Redesigning a minibinder for a STAS domain protein

The target is a STAS domain-containing protein from Piscirickettsiaceae.

Target sequence: MSSTITLNDSLIINQIEQQFSQLGAQFNEAETDILLDGEAVDTIDTSGLQCLLMLIQNAIAQGKSVSWLNASETLKTSAEKLGLNQALQLS

Starting minibinder: PDLTISGFLQFLLENIEEIIENIEDLEIVRQIVREYQEWFRSAERAGDEEAAEKLRRIVEIIEEHLRRQ

Co-folded model of the target and the binder:
């Protein structure tokens, strides 16, 4: 069954500890298929993108699948700038 | 488990070189190092010696990459 995880509007260095802890719990509670909803993301920096990368890679390593329901233009543009589209499952 | 801030910083340390090697625009790499330098200073100010040390190592990796270009 799928679990939907909704991203906050900001994933930036100033909030990364709290955001990482909250998202980590949601990824751990998801059992099989994760659907990410990133429509709300309007501010993200390198720390936020790498946080997502770690969580996605960890979920895949546990045998879960990860895909996107939605991704904001800000999220997609930022991921492309770092060459992370494929690693983040955005392409 | 490893989904702690310390584990996250270790993940960054293990993966940062591969990420920056694939970035052609060096100004983007310079922006990344500035973000990590700021995080390093914040960790020092908070007295988080473990985070500061891992962040210092991340900054060194990025700076060495920039010197080789």
């Amino acid at each position: 069954m799928s679990s939907t995880i909704t991203l906050n509007d900001s994933l930036i260095i100033n909030q990364i500890e709290q955001q990482f802890s909250q998202l980590g719990a949601q990824f751990n509670e998801a059992e099989t298929d994760i659907l990410l909803d990133g429509e709300a993301v309007d501010t993200i920096d390198t720390s936020g993108l790498q946080c997502l990368l770690m969580l996605i890679q960890n979920a895949i390593a546990q045998g879960k699948s990860v895909s996107w329901l939605n991704a904001s233009e800000t999220l997609k543009t930022s991921a492309e700038k770092l060459g992370l589209n494929q690693a983040l499952q955005l392409s | 488990p490893d989904l702690t801030i310390s584990g996250f910083l270790q993940f960054l340390l293990e993966n940062i070189e591969e990420i920056i090697e694939n970035i052609e625009d060096l100004e983007i790499v310079r922006q990344i190092v500035r973000e990590y330098q700021e995080w390093f200073r914040s960790a020092e100010r908070a007295g988080d010696e473990e985070a500061a040390e891992k962040l210092r190592r991340i900054v060194e990796i990025i700076e060495e990459h920039l010197r080789r270009q």

All claims about binding here are computed from predicted structures, with nothing measured.

Round 1 makes the change D2N in the binder's opening loop, where Asp2 only grazes the target's Met54. Affinity is expected to stay about the same, so the starting design remains the parent. Asn2 brushes the target's Phe20 and Met54, contacts probably too faint for the loss of charge to matter.

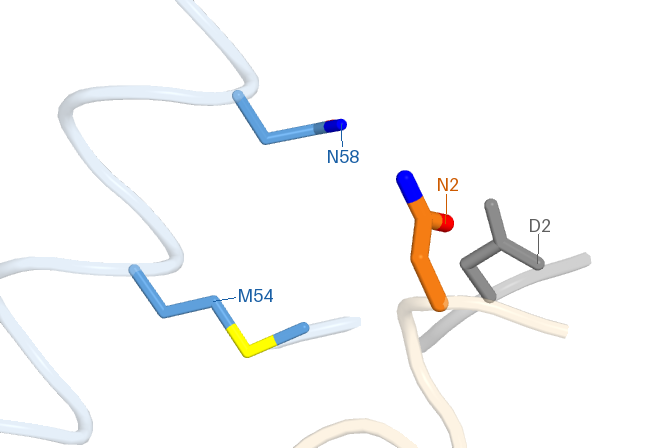
D2N beside the target's Met54 and Asn58, with the old side chain in gray, the new one in orange and target residues in blue. Dashes in these pictures mark polar contacts in a single prediction; the text goes by what most predictions agree on, which may be fewer bonds.

Round 2 tries T4M at a loop threonine that lightly touches the target's Phe20. The change is expected to reduce affinity sharply and is dropped. The binder cannot be placed reliably on the target, so there are no contacts to explain why.

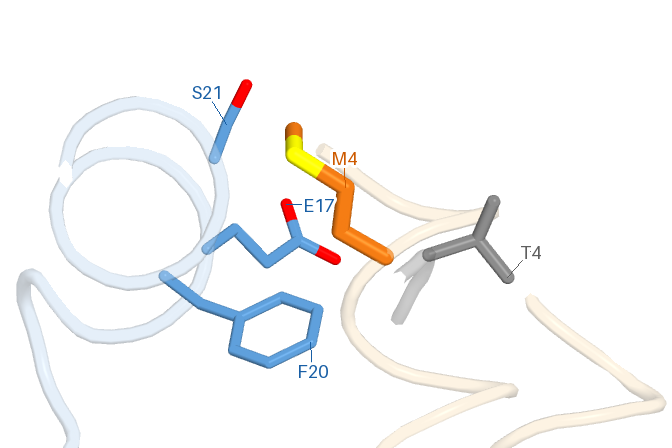
T4M laid onto the parent's pose, near the target's Glu17, Phe20 and Ser21.

In round 3, L3R replaces a leucine that rests against the target's Phe20, Leu55 and Asn58. A large loss of affinity is predicted, and Leu3 stays. No dependable binding arrangement emerges, but a charged arginine is plausibly a poor match for this mostly nonpolar patch.

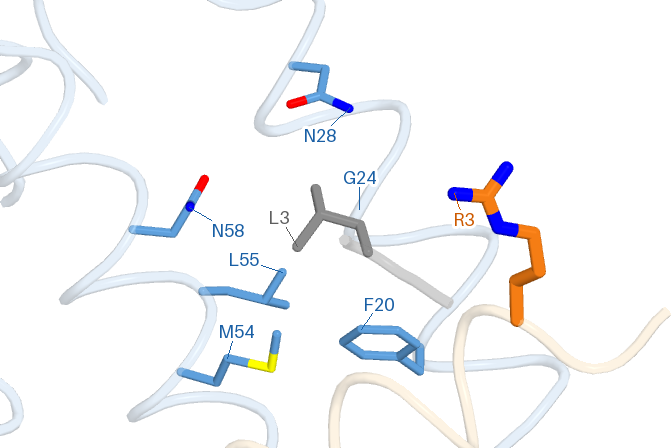
L3R laid onto the parent's pose, among the target's Phe20, Gly24, Asn28, Met54, Leu55 and Asn58.

Round 4 moves to the binder's third helix with I58V, trimming a residue that has no consistent contact with the target. This is expected to enhance affinity greatly, and the variant becomes the parent. Val58 also stays out of the interface, while the binder's Tyr36 gains contact with target Thr46 and its Phe8 loses contact with target Gln50. The helices may settle together differently, though the contacts do not explain so large a gain.

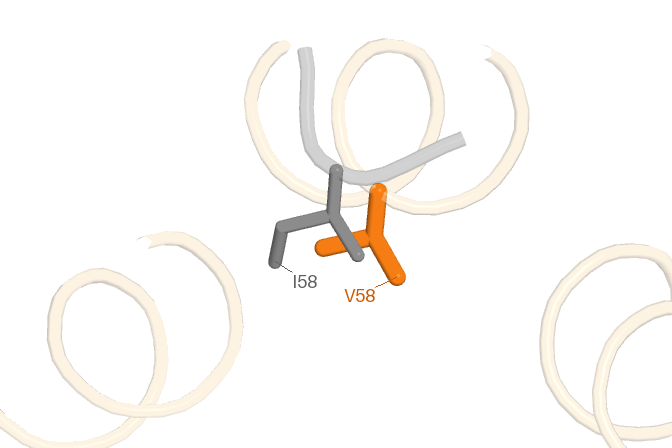
I58V, with no target residue near enough to draw.

Round 5 combines F11W/I23R. In the parent, Phe11 on the first helix lies across the target's Gln50, Leu53, Met54 and Gln57, and Ile23 in a loop leans on target Leu82. The pair is expected to reduce affinity steeply and is discarded. Trp11 hydrogen bonds to target Gln57, and Arg23 to the backbone of target Lys81 and Leu82, but the binder's Leu3 and Phe8 both lose some of their original contacts. The new bonds may not repay that disturbed packing.

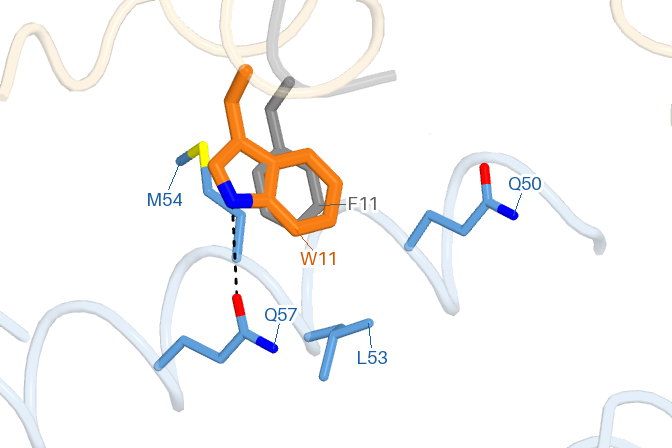
F11W with the target's Gln50, Leu53, Met54 and Gln57.

Round 6 tests F40L in the second helix, where Phe40 makes no lasting contact with the target. Predicted affinity falls, so the parent stands. Leu40 does not engage the target either, and the binder's Phe8 regains contact with target Gln50. The ring might support the binder's own fold, but the interface offers no clear cause.

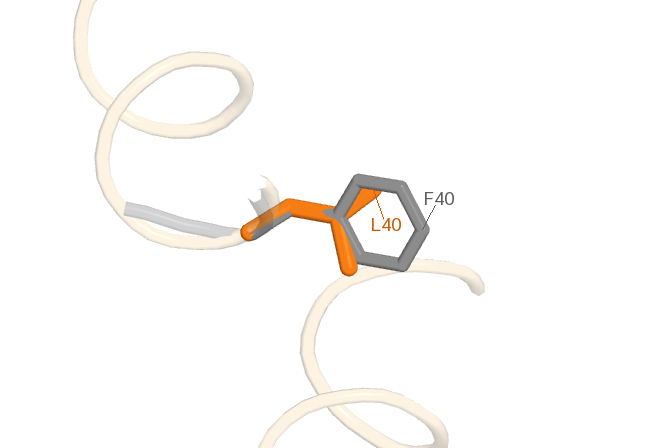
F40L, with no target residue close enough to show.

Round 7 brings I5L/I23E. The binder's Ile5 sits against the target's Glu17 and Phe20, and Ile23 against its Leu82. Together the changes are expected to reduce affinity greatly, and neither is kept. Leu5 holds on to Glu17 but loses Phe20, while Glu23 only skims target Lys81 and Leu82. Both sites give up nonpolar contact, so either could be responsible.

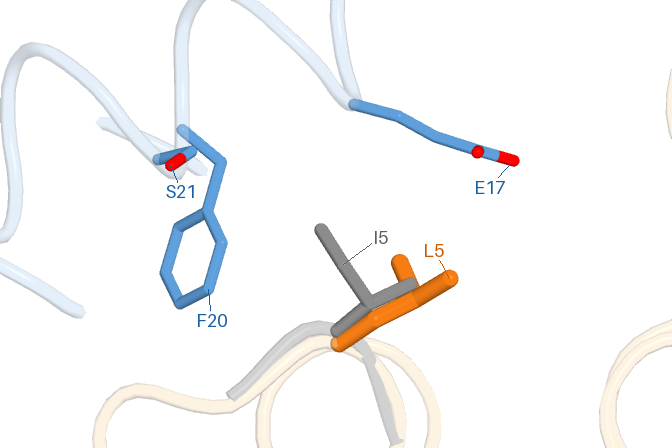
I5L beside the target's Glu17, Phe20 and Ser21.

In round 8, L12Y/I32L alters Leu12, which touches the target's Gln50, and Ile32, which touches its Thr46 and Leu82. Affinity is predicted to drop a long way, leaving the parent in place. The variant has no trustworthy bound position. Tyrosine could crowd the interface, or leucine could fit poorly where isoleucine sat, but the two effects cannot be separated.

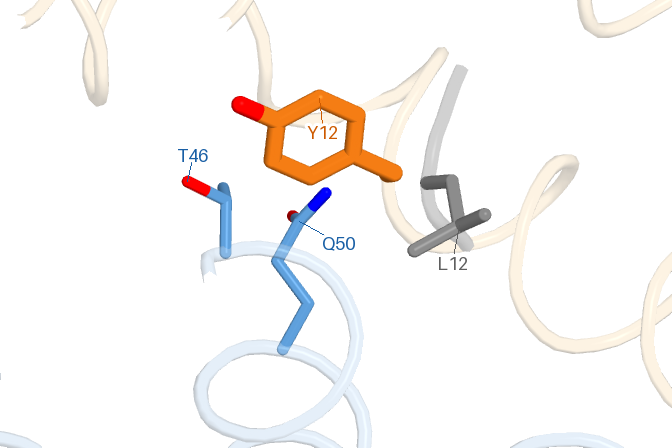
L12Y laid onto the parent's pose, by the target's Thr46 and Gln50.

Round 9 makes G7A/N15T in the first helix. Gly7 barely reaches the target's Met54, and Asn15 has only a glancing contact with its Gln50. The pair is expected to enhance affinity, and both changes join I58V in the parent. Ala7 still just brushes Met54, whereas Thr15 hydrogen bonds to Gln50. That bond may help, as may alanine's greater tendency to form a helix, and this round does not isolate either.

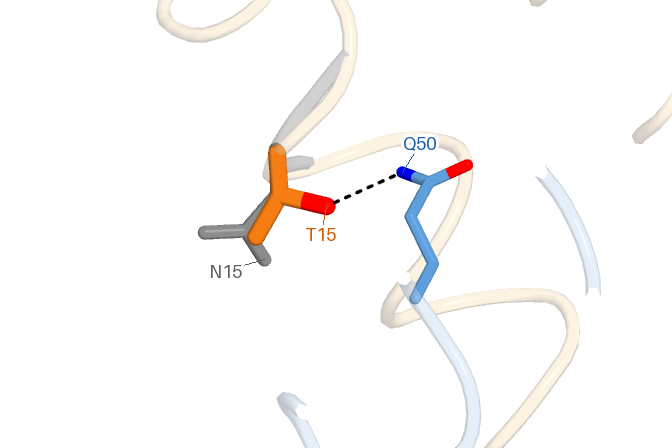
N15T next to the target's Gln50.

Round 10 introduces two valines with T4V/I5V. In the current parent, Thr4 grazes the target's Phe20 and Ile5 rests on its Glu17. A severe reduction in affinity is expected, and the pair is set aside. Val4 now presses on Phe20 and Val5 keeps Glu17, but the binder's Leu3 loses target Phe20, Gly24 and Leu55. The new contact seems to come at the cost of a more valuable anchor.

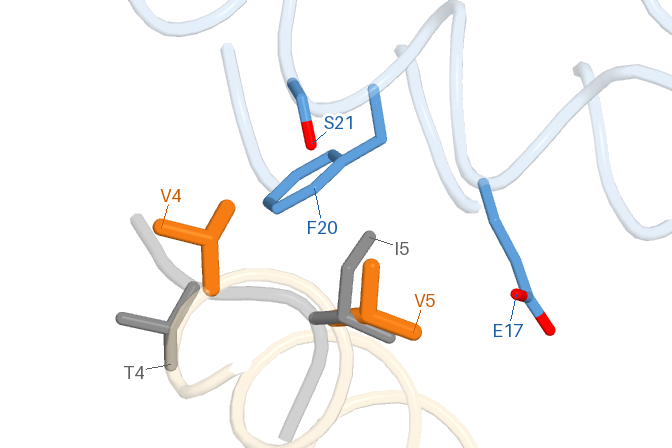
T4V/I5V near the target's Glu17, Phe20 and Ser21.

Round 11 exchanges aromatic rings with W39Y. Trp39, on the second helix, covers the target's Ile13, Ile16 and Ser47. The swap is expected to enhance affinity and is carried forward. Tyr39 retains those contacts and adds a hydrogen bond to target Glu17, so it likely suits a spot where nonpolar surface meets an acid. Elsewhere, the backbone of the binder's Leu12 bonds to target Gln50, and its Glu35 and Tyr36 settle against target Asp45 and Ser47, respectively.

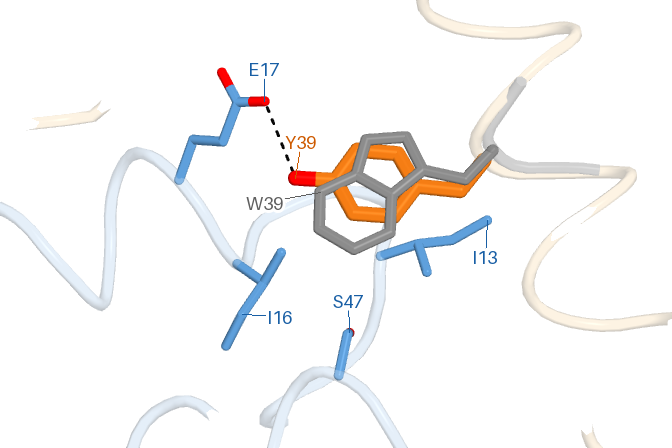
W39Y with the target's Ile13, Ile16, Glu17 and Ser47.

In round 12, A7M lengthens a side chain that scarcely meets the target's Met54. Expected affinity is essentially unchanged, and the parent keeps Ala7. Met7 makes no firmer contact. The binder's opening residues rearrange, with Asp2 bonding to target Asn28 and Leu3 trading target Gly24 and Leu55 for Met54, so gains and losses may cancel.

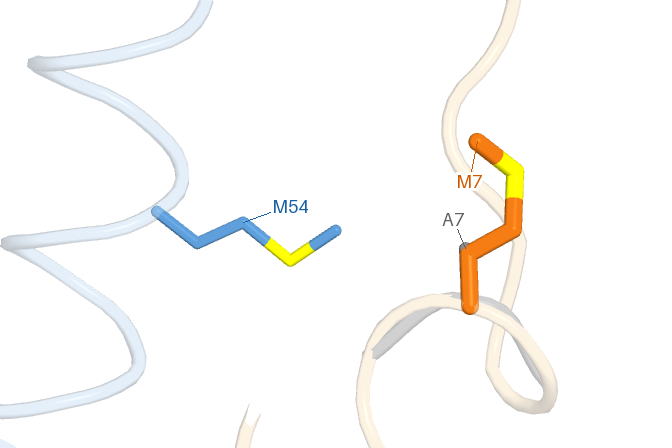
A7M beside the target's Met54.

Round 13 tries Y36T. The binder's Tyr36 lies against the target's Thr46 and Ser47 and hydrogen bonds to its Gln50. This change is expected to reduce affinity heavily and is not retained. Thr36 has no stable hold on the target, and the binder's Phe11 contact and Leu12 and Thr15 hydrogen bonds with Gln50 also disappear. The long tyrosine probably positions that glutamine for its other partners.

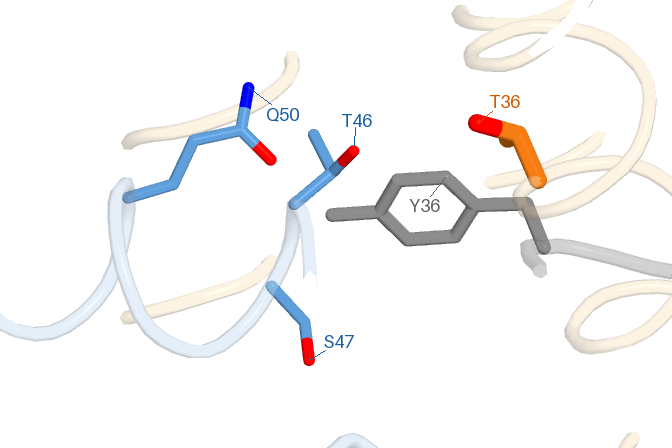
Y36T with the target's Thr46, Ser47 and Gln50.

Round 14 places an acid in the second helix with I28D, where Ile28 leans on the target's Lys81. Little difference in affinity is predicted, and the parent is retained. Asp28 only brushes the lysine and forms no salt bridge. The original packing here apparently contributes little.

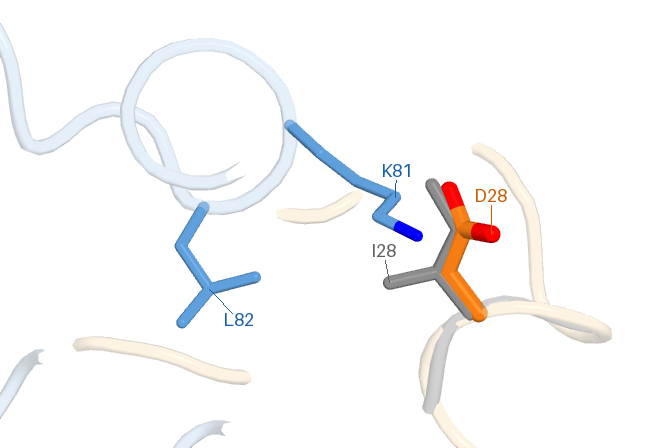
I28D near the target's Lys81 and Leu82.

Round 15 removes a charge with E38M, at a glutamate that rests on the target's Ile13. Affinity is expected to hold level, so the change is not adopted. Met38 touches the same isoleucine, suggesting that glutamate's carbon stem already serves about as well.

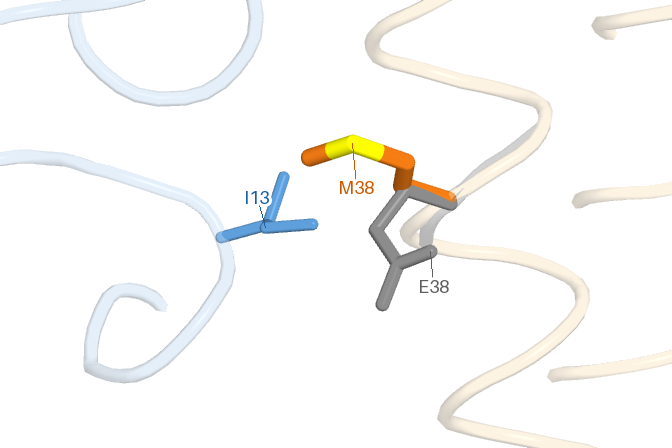
E38M next to the target's Ile13.

Round 16 pairs P1H/F8I. The binder's Pro1 skims the target's Asn58 and Gln62, while Phe8 nestles among its Ile16, Phe20, Cys51 and Met54. The combination is expected to reduce affinity and is dropped. His1 makes no persistent contact, Ile8 loses Met54, and the binder's Leu3 slips off target Gly24, Leu55 and Asn58. Isoleucine may underfill the ring's space, although a role for His1 cannot be excluded.

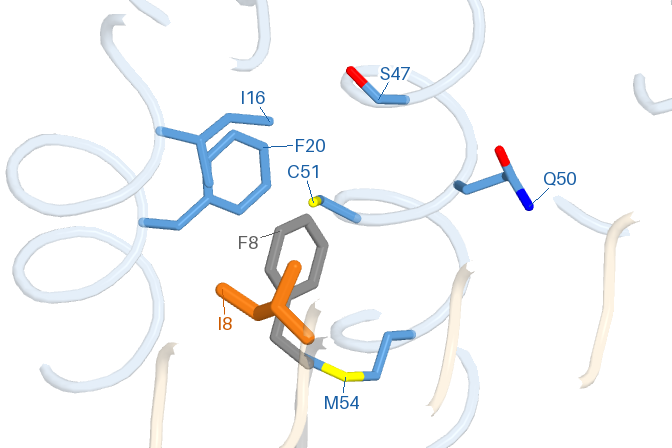
F8I among the target's Ile16, Phe20, Ser47, Gln50, Cys51 and Met54.

In round 17, E38L again replaces the glutamate lying on the target's Ile13. The predicted effect on affinity is neutral, and Glu38 stays. Leu38 hardly reaches Ile13, which suggests that this contact carries little weight.

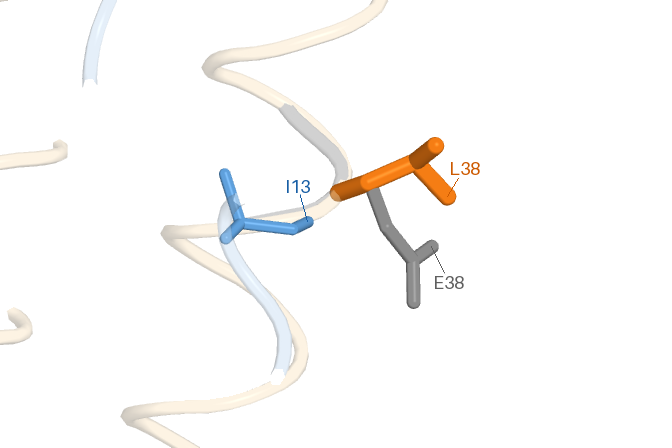
E38L next to the target's Ile13.

Round 18 makes A51R in the third helix, where Ala51 has no regular contact with the target. No real shift in affinity is expected, and the parent stands. Arg51 forms a salt bridge with target Glu17, and the binder's Asp48 no longer sits close to that like charge, but its Tyr36 loses target Ser47. That loss, or the cost of ordering a flexible arginine, may offset the better charge pairing.

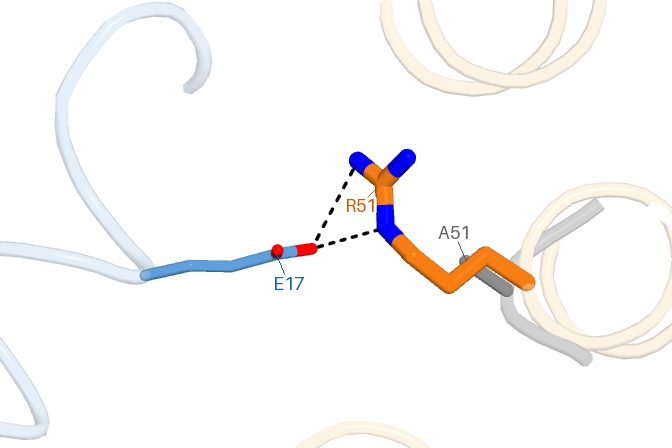
A51R beside the target's Glu17.

The best design overall is the one from round 11, carrying G7A/N15T/W39Y/I58V. Its interface is confidently predicted, and the changes together are expected to enhance affinity greatly over the start.

Final sequence: PDLTISAFLQFLLETIEEIIENIEDLEIVRQIVREYQEYFRSAERAGDEEAAEKLRRVVEIIEEHLRRQ

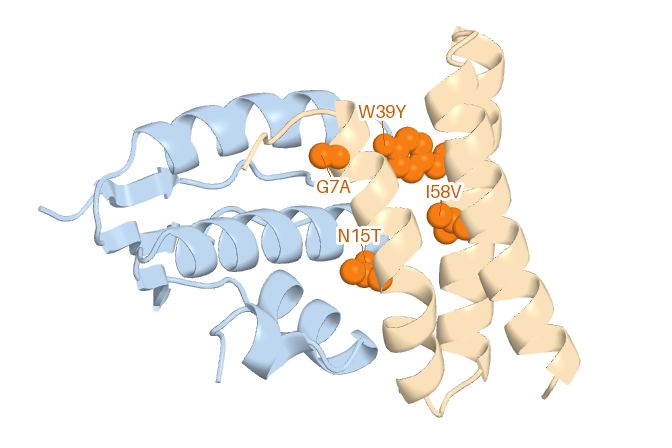
The whole final complex, with the target in pale blue, the binder in pale orange and the side chains that differ from the start as orange spheres.

The predictions favor a binder that covers the target's nonpolar surface around Phe20 and Met54 with well-fitted hydrophobic side chains: leucine at binder position 3, isoleucine at 5, and phenylalanine at 8 and 11. Isoleucine at 23 adds a contact with target Leu82. Apart from Leu3, these preferences rest on paired changes and are less certain.

They also favor hydrogen bonds around the target's Gln50, supplied by the binder's Tyr36, Thr15 and Leu12 backbone, with Tyr36 appearing to hold the group together. At binder position 39, tyrosine is preferred to tryptophan, covering target Ile13 and Ile16 while bonding to target Glu17. Away from the interface, the binder does better with Val58 and Phe40, while its positions 7, 28, 38 and 51 show some tolerance.

The changes to avoid, according to these predictions, are arginine at binder position 3, methionine at 4, a short side chain such as threonine at 36, and probably a charge at 23. An added hydrogen bond or salt bridge does not guarantee higher predicted affinity, and such bonds look most useful when the existing packing survives.